# Shaping a nanobody around a tryptophan on a cyclophilin-like domain

A loop tryptophan was the landmark of this site on the target, a cyclophilin-like domain-containing protein from Pseudomonadota, and every CDR of the starting nanobody touched it. However believable they look, the structures and binding effects described here were all computed, never measured.

Target sequence: MKIRIDVSGGPVTATLDNNDSSIDFVKQLPMKLTLDDYASTEKISVLPEQLSTQGAPAGFTPSAGDIAFYAPWGNLAIFHKGFKYSSDLIKLGRIDSGLGILARPGSLEVTITLVDE

Starting nanobody: QVQLVESGGGLVQAGDSLRLSCAASGRTSSLSIYAWFRQAPGKEREFVAAISWATGYTYYADSVRGRFTISKDNAKNTVNLRMNSLKSEDTAIYYCAAVGLLGVNEELKPENFDYWGQGTQVTVSS

The two are predicted to dock like this:
Amino acid sequence: MKIRIDVSGGPVTATLDNNDSSIDFVKQLPMKLTLDDYASTEKISVLPEQLSTQGAPAGFTPSAGDIAFYAPWGNLAIFHKGFKYSSDLIKLGRIDSGLGILARPGSLEVTITLVDE
Amino acid sequence: QVQLVESGGGLVQAGDSLRLSCAASGRTSSLSIYAWFRQAPGKEREFVAAISWATGYTYYADSVRGRFTISKDNAKNTVNLRMNSLKSEDTAIYYCAAVGLLGVNEELKPENFDYWGQGTQVTVSS
């Protein structure tokens, strides 16, 4: 599943994995979010609706470019640097191009849409 | 702006139950995590319980797990703490706190919360 993230200075493109959490995320598209800086490693936003965690691994170790969902707080997280192993963090997919646009400091207004395939 | 007002404190005996309420008002739409902290005389403020407004996920300090229950009421815009099987060591001022966002693995410490109520006294006599 391919998505486009429209933001000032972009677009940014990404590919989502084929899992229950990613499918639920796509069902909420299109969406507008404010992505806020957290810990110099990620941009985050609380999603309007929770995603299914059915069949998800216990956690994973994110790398730069990973798109994830943090189930306890209901956050979408886009990593522009790696971070340690995190429980309850679910990988949704990866950024294909434009990660540097998302890595700039400050809050970003984005519109996320599904790219028809 | 944001105001948090606690209520429900009082004097009770060990083994009793008590229910605290935190009423949130003002520009609360940006807040996502609410918590209760407590401070006993001469001690540092310590975490008690937290709830995500978005997900309903709850988290408890080990010292209160199984005895205390945090909950939310969307219609009243309140966060509540039901305290069962109270002990004398639960005696403290209880504070409601809130913050807009927390990230992965952020510790639930007082410095991570932006808004605070004035506190309500809970006293548990033996």

Numbering runs sequentially along each chain, with no antibody scheme. The tryptophan was target Trp73, and the site also took in strand residues such as Tyr38, Ile44 and Tyr70. Each candidate was made from the working design, meaning the best one up to that point.

## CDR3 along the target's strands

The first candidate changed binder Leu102 to Phe. The leucine had rested against target Trp73, with a backbone hydrogen bond to Asn75. Binding-wise, the variant was predicted to be impaired. No reliable complex emerged, perhaps because a rigid ring fitted less easily than a branched aliphatic chain.

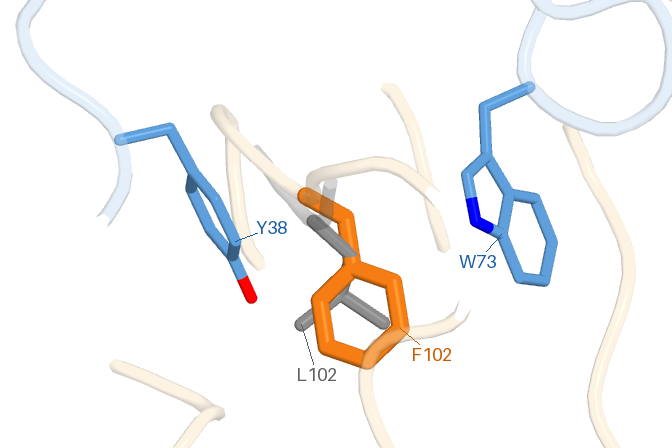
Leu102 to Phe beside target Tyr38 and Trp73, with the old side chain gray, the new one orange and target residues blue. Only one of the repeated predictions is pictured each time, with dashes for its possible hydrogen bonds; the text goes by what most predictions agree on, which may be fewer bonds.

Next came binder Val104 to Trp, where the valine had leaned on target Tyr70. The computed affinity trailed that of the working design. The nanobody's placement was uncertain, so excess bulk from the indole is only a guess.

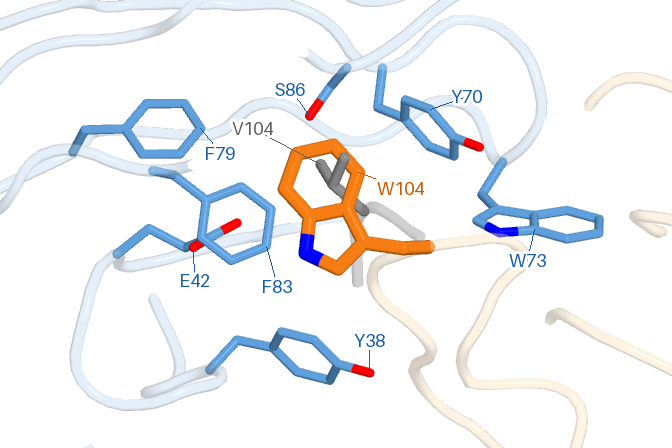
Val104 to Trp among target Tyr38, Glu42, Tyr70 and Phe83.

Another candidate combined binder Gly103 to Pro, Val104 to Tyr and Asn105 to Leu. The glycine backbone had hydrogen-bonded to target Tyr38 and Trp73, the valine had touched Tyr70, and the asparagine had grazed Phe83. Against the working design, this trio won on predicted binding and was carried forward.

The nanobody shifted its seat. Its Tyr104 nestled among target Tyr38, Glu42, Tyr70, Phe83 and Ser86 and hydrogen-bonded to Glu42, a sensible arrangement for a phenol in an aromatic patch containing a carboxylate. Binder Leu105 lay against target Pro72 and Trp73 with a backbone bond to Tyr70, while binder Pro103 kept only the bond to Trp73 and may have stiffened the loop.

Elsewhere, binder Tyr57 gained packing with target Trp73, as did binder Leu102 with target Ile44 and Asn75. Binder Thr55 lost its bond to target Pro72, and binder Leu101 left target Asp36 and Ile44. No single swap could be credited with the gain.

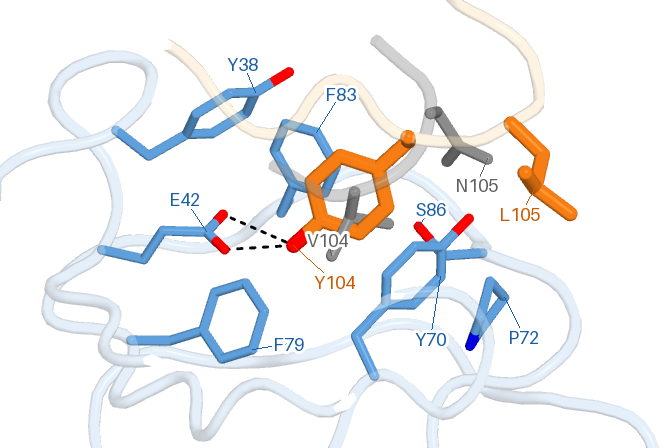
Val104 to Tyr and Asn105 to Leu with target Tyr38, Glu42, Tyr70, Pro72 and Phe83.

Binder Gly100 to Ser altered a CDR3 residue with no consistent target contact. Modelled affinity stood about level with that of the working design, and glycine stayed. The serine only brushed target Val46, and a new salt bridge between binder Glu106 and target Lys84 brought no evident benefit.

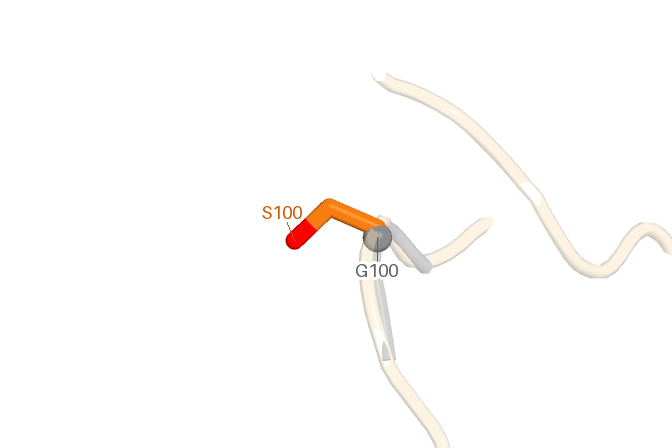
Gly100 to Ser, with the old binder laid onto the new pose and no target residue near enough to draw.

## The CDRs around Trp73 and Tyr38

Binder Tyr57 to Phe, Leu101 to Val and Tyr104 to Gln went in together. In CDR2, Tyr57 had hydrogen-bonded to target Gln50 and lain across Gln50, Pro72, Trp73 and Gly74. In CDR3, Leu101 had touched target Tyr38 and Tyr104 had occupied the aromatic patch. These swaps greatly weakened predicted binding and left no dependable pose. Losing the ring at 104 was a plausible cause, though it was not isolated.

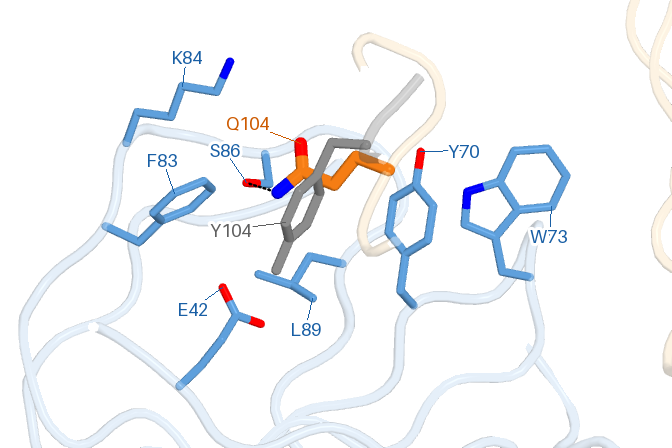
Tyr104 to Gln with target Glu42, Tyr70, Phe83 and Ser86.

The following candidate carried binder Thr55 to Ile, Tyr59 to Arg and Pro103 to Gln. Both CDR2 residues had skimmed target Trp73, the threonine also Val46, and the proline's backbone had bonded to Trp73. Were the binder to take on all three, the expected result would be a large loss of binding. No convincing complex formed, and a loosened CDR3 was one possible reason.

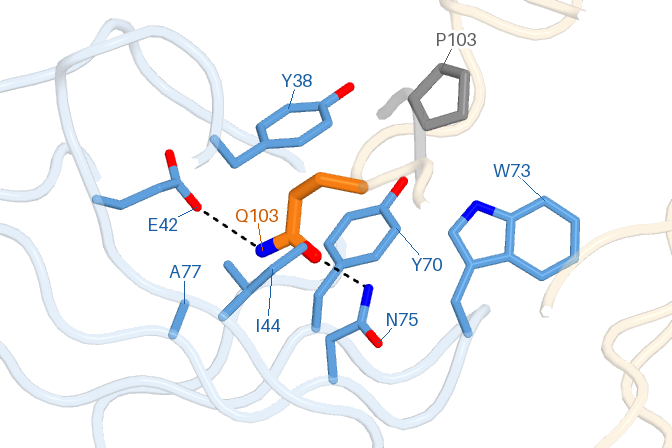
Pro103 to Gln near target Tyr38, Ile44, Trp73 and Asn75.

Binder Ile33 to Ala, in CDR1, came with Leu102 to Phe and Leu108 to Ser in CDR3. Each original side chain had pressed against target Trp73, and Leu102 had also reached target Ile44 and Asn75. For binding, this variant was modelled as severely impaired. It could not be placed reliably. Shrinking positions 33 and 108 probably stripped nonpolar cover from the indole, although Phe102 had already fared poorly alone in the starting design.

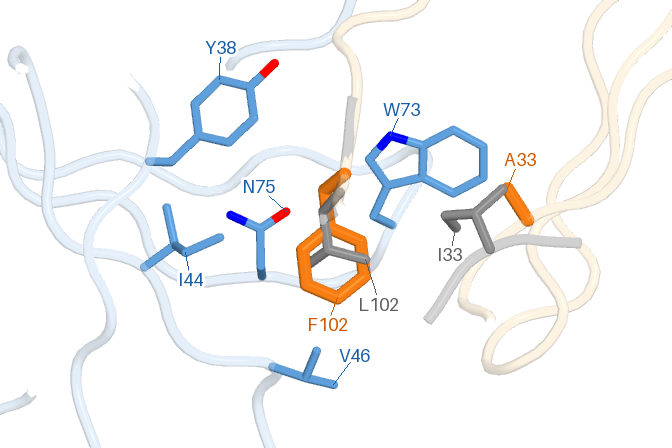
Leu102 to Phe and Ile33 to Ala around target Ile44, Val46, Trp73 and Asn75.

Then came binder Ser52 to Pro, Leu102 to Tyr and Tyr104 to His. The CDR2 serine and the leucine had both touched target Trp73, while the tyrosine had bonded to Glu42. The affinity predicted for this set fell far behind that of the working design, with no trustworthy pose. A constrained CDR2 backbone, crowding at 102 or histidine's shorter reach could each have contributed.

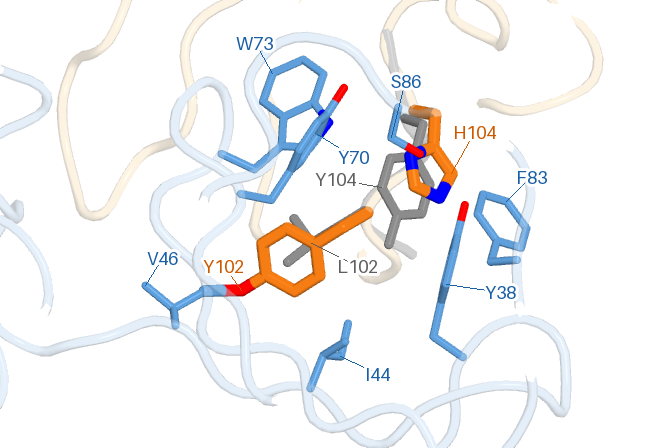
Tyr104 to His and Leu102 to Tyr with target Tyr38, Ile44, Tyr70, Trp73 and Phe83.

## The Tyr38 and Lys84 side

Binder Glu107 to Trp replaced a CDR3 carboxylate that had hydrogen-bonded to target Tyr38 and formed a salt bridge with Lys84. Against the working design, it was predicted to lose heavily. The indole lay against Tyr38 but made neither polar interaction. Other contacts rearranged too, with binder Leu102 giving up its packing on target Ile44 and Asn75 as some starting contacts returned. Nonpolar contact was apparently a poor trade for charge pairing here.

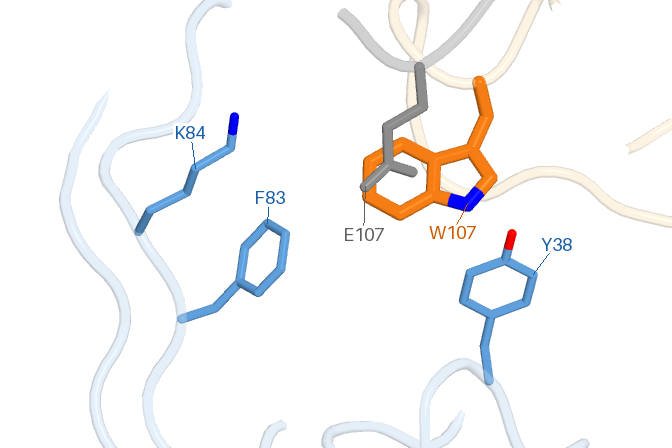
Glu107 to Trp beside target Tyr38, Phe83 and Lys84.

Binder Ile51 to Val, Tyr104 to Asp and Glu106 to Val were tried as a set. The CDR2 isoleucine had scarcely met target Trp73, the glutamate had brushed Tyr70, Ser86 and Ser87, and the tyrosine had filled the aromatic patch. Computed affinity stood far below that of the working design, and the binding mode was unresolved. Aspartate was the natural suspect, since it removed the ring and could repel target Glu42, but its effect was not separated from the others.

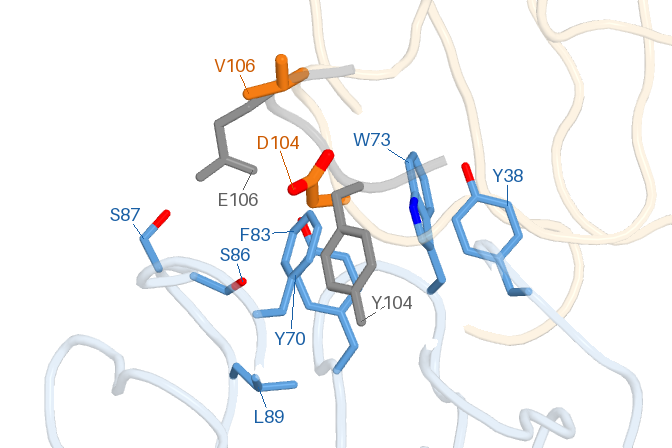
Tyr104 to Asp and Glu106 to Val near target Tyr70, Phe83, Ser86 and Ser87.

Binder Pro103 to Tyr changed a residue whose backbone had bonded to target Trp73. This swap sharply weakened modelled binding. The new ring reached target Tyr38 and Ile44, but the hydrogen bond vanished, suggesting that loop geometry mattered more than added surface.

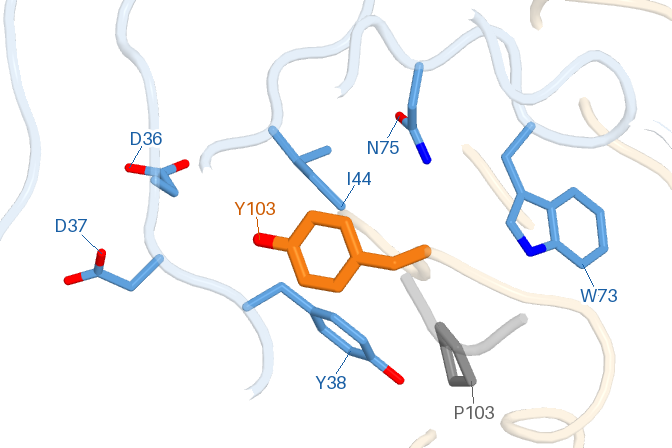
Pro103 to Tyr with target Tyr38, Ile44, Trp73 and Asn75.

## The Pro72 and Trp73 loop

Binder Ser52 to Arg lengthened a small CDR2 side chain that had sat against target Trp73. Were the binder to adopt it, a loss of binding would be expected. Arginine touched target Val46 and Trp73 and bonded to the Trp73 backbone, while binder Leu102 gained a backbone bond to target Tyr38 and lost its packing on Asn75. The cost of confining a flexible, charged group may have outweighed the additions.

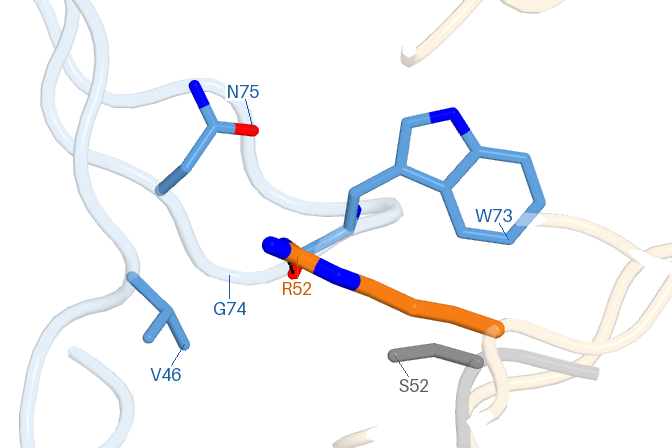
Ser52 to Arg beside target Val46, Trp73, Gly74 and Asn75.

Binder Leu105 to Gly removed the side chain that had covered target Pro72 and Trp73, at a residue whose backbone had bonded to Tyr70. In binding terms, the variant was predicted to be badly impaired, and it found no well-defined placement. This lone swap supported a role for the leucine, probably through both packing and a less mobile backbone.

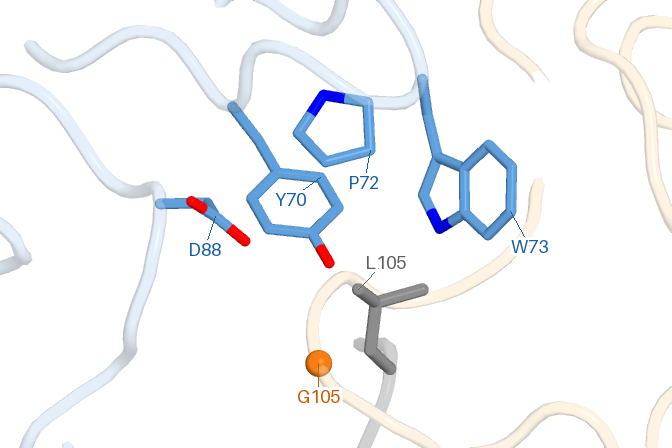
Leu105 to Gly with target Tyr70, Pro72, Trp73 and Asp88.

Binder Ile33 to Val, Thr55 to Ala and Tyr57 to Pro came next. The isoleucine had rested on target Trp73, the threonine had grazed it and Val46, and the tyrosine had spanned Gln50 and the stretch from Pro72 to Gly74. The expected affinity trailed the working design's by a wide margin. With no credible pose to inspect, thinner packing and a proline-distorted CDR2 both remained possible.

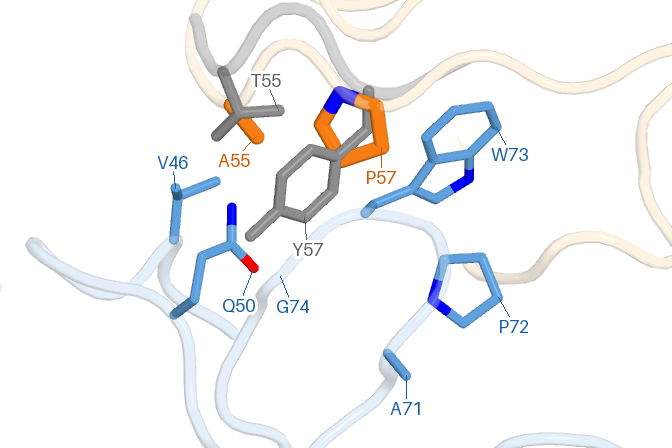
Tyr57 to Pro and Thr55 to Ala, laid onto the earlier design's pose, near target Val46, Gln50, Pro72 and Trp73.

Binder Tyr57 to Leu exchanged that same ring, with its hydrogen bond to target Gln50, for an aliphatic chain. Against the working design, it won decisively on predicted binding and was carried forward. The leucine packed only against target Trp73, which binder Ala50 now reached as well. A snugger fit of CDR2 around the indole was plausible, though the contacts alone did not explain so large a gain.

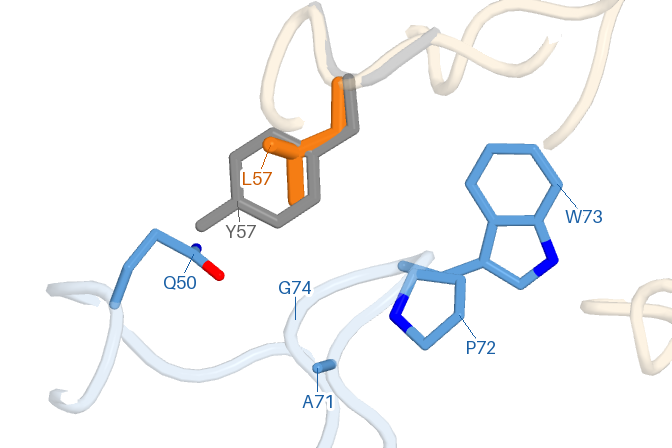
Tyr57 to Leu with target Gln50, Pro72, Trp73 and Gly74.

Binder Pro103 to Val revisited the CDR3 residue whose backbone had bonded to target Trp73. Predicted affinity stood far below that of the working design, so proline stayed. The bond survived, binder Ala54 met target Val46, and binder Glu106 gained hydrogen bonds to target Ser87. These contacts did not account for the drop, which may have reflected the loss of proline's backbone restraint.

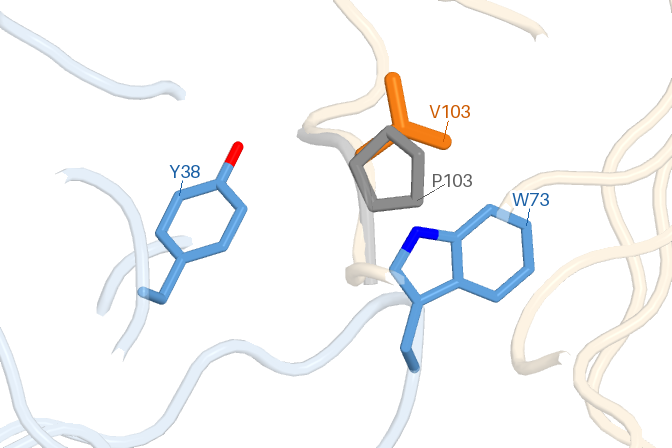
Pro103 to Val beside target Tyr38 and Trp73.

## The whole interface

The best design overall carried Tyr57 to Leu, Gly103 to Pro, Val104 to Tyr and Asn105 to Leu. It was predicted to bind far better than the start, with a confidently modelled interface.

Final nanobody: QVQLVESGGGLVQAGDSLRLSCAASGRTSSLSIYAWFRQAPGKEREFVAAISWATGLTYYADSVRGRFTISKDNAKNTVNLRMNSLKSEDTAIYYCAAVGLLPYLEELKPENFDYWGQGTQVTVSS

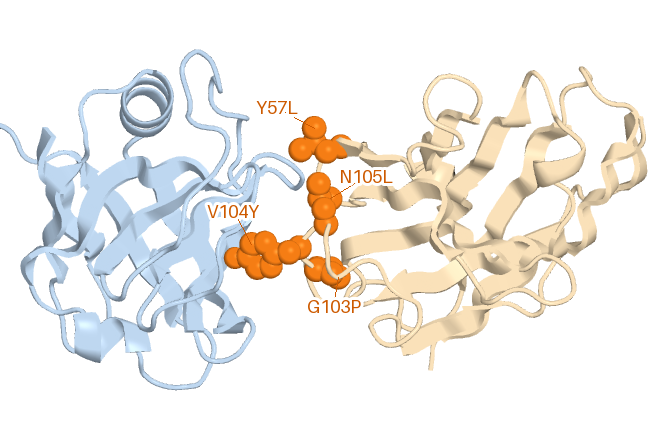
The final complex, with the target pale blue, the binder pale orange and side chains that differ from the start as orange spheres.

The predictions favored enclosing target Trp73 with aliphatic binder side chains, namely Ile33, Leu57, Leu102, Leu105 and Leu108, alongside small residues at 50 and 52. In CDR3 they favored proline at 103, backbone bonds to target Trp73 and Tyr70, and a tyrosine at 104 that entered the aromatic patch and bonded to target Glu42. Binder Leu101 and Glu107 attended to target Tyr38, with the glutamate also pairing with target Lys84.

As single swaps in the binder, the predictions disfavored Phe at 102, Trp at 104 or 107, Arg at 52, Gly at 105, and Tyr or Val in place of Pro103. Fit around the tryptophan and a restrained CDR3 appeared to matter more than extra contacts.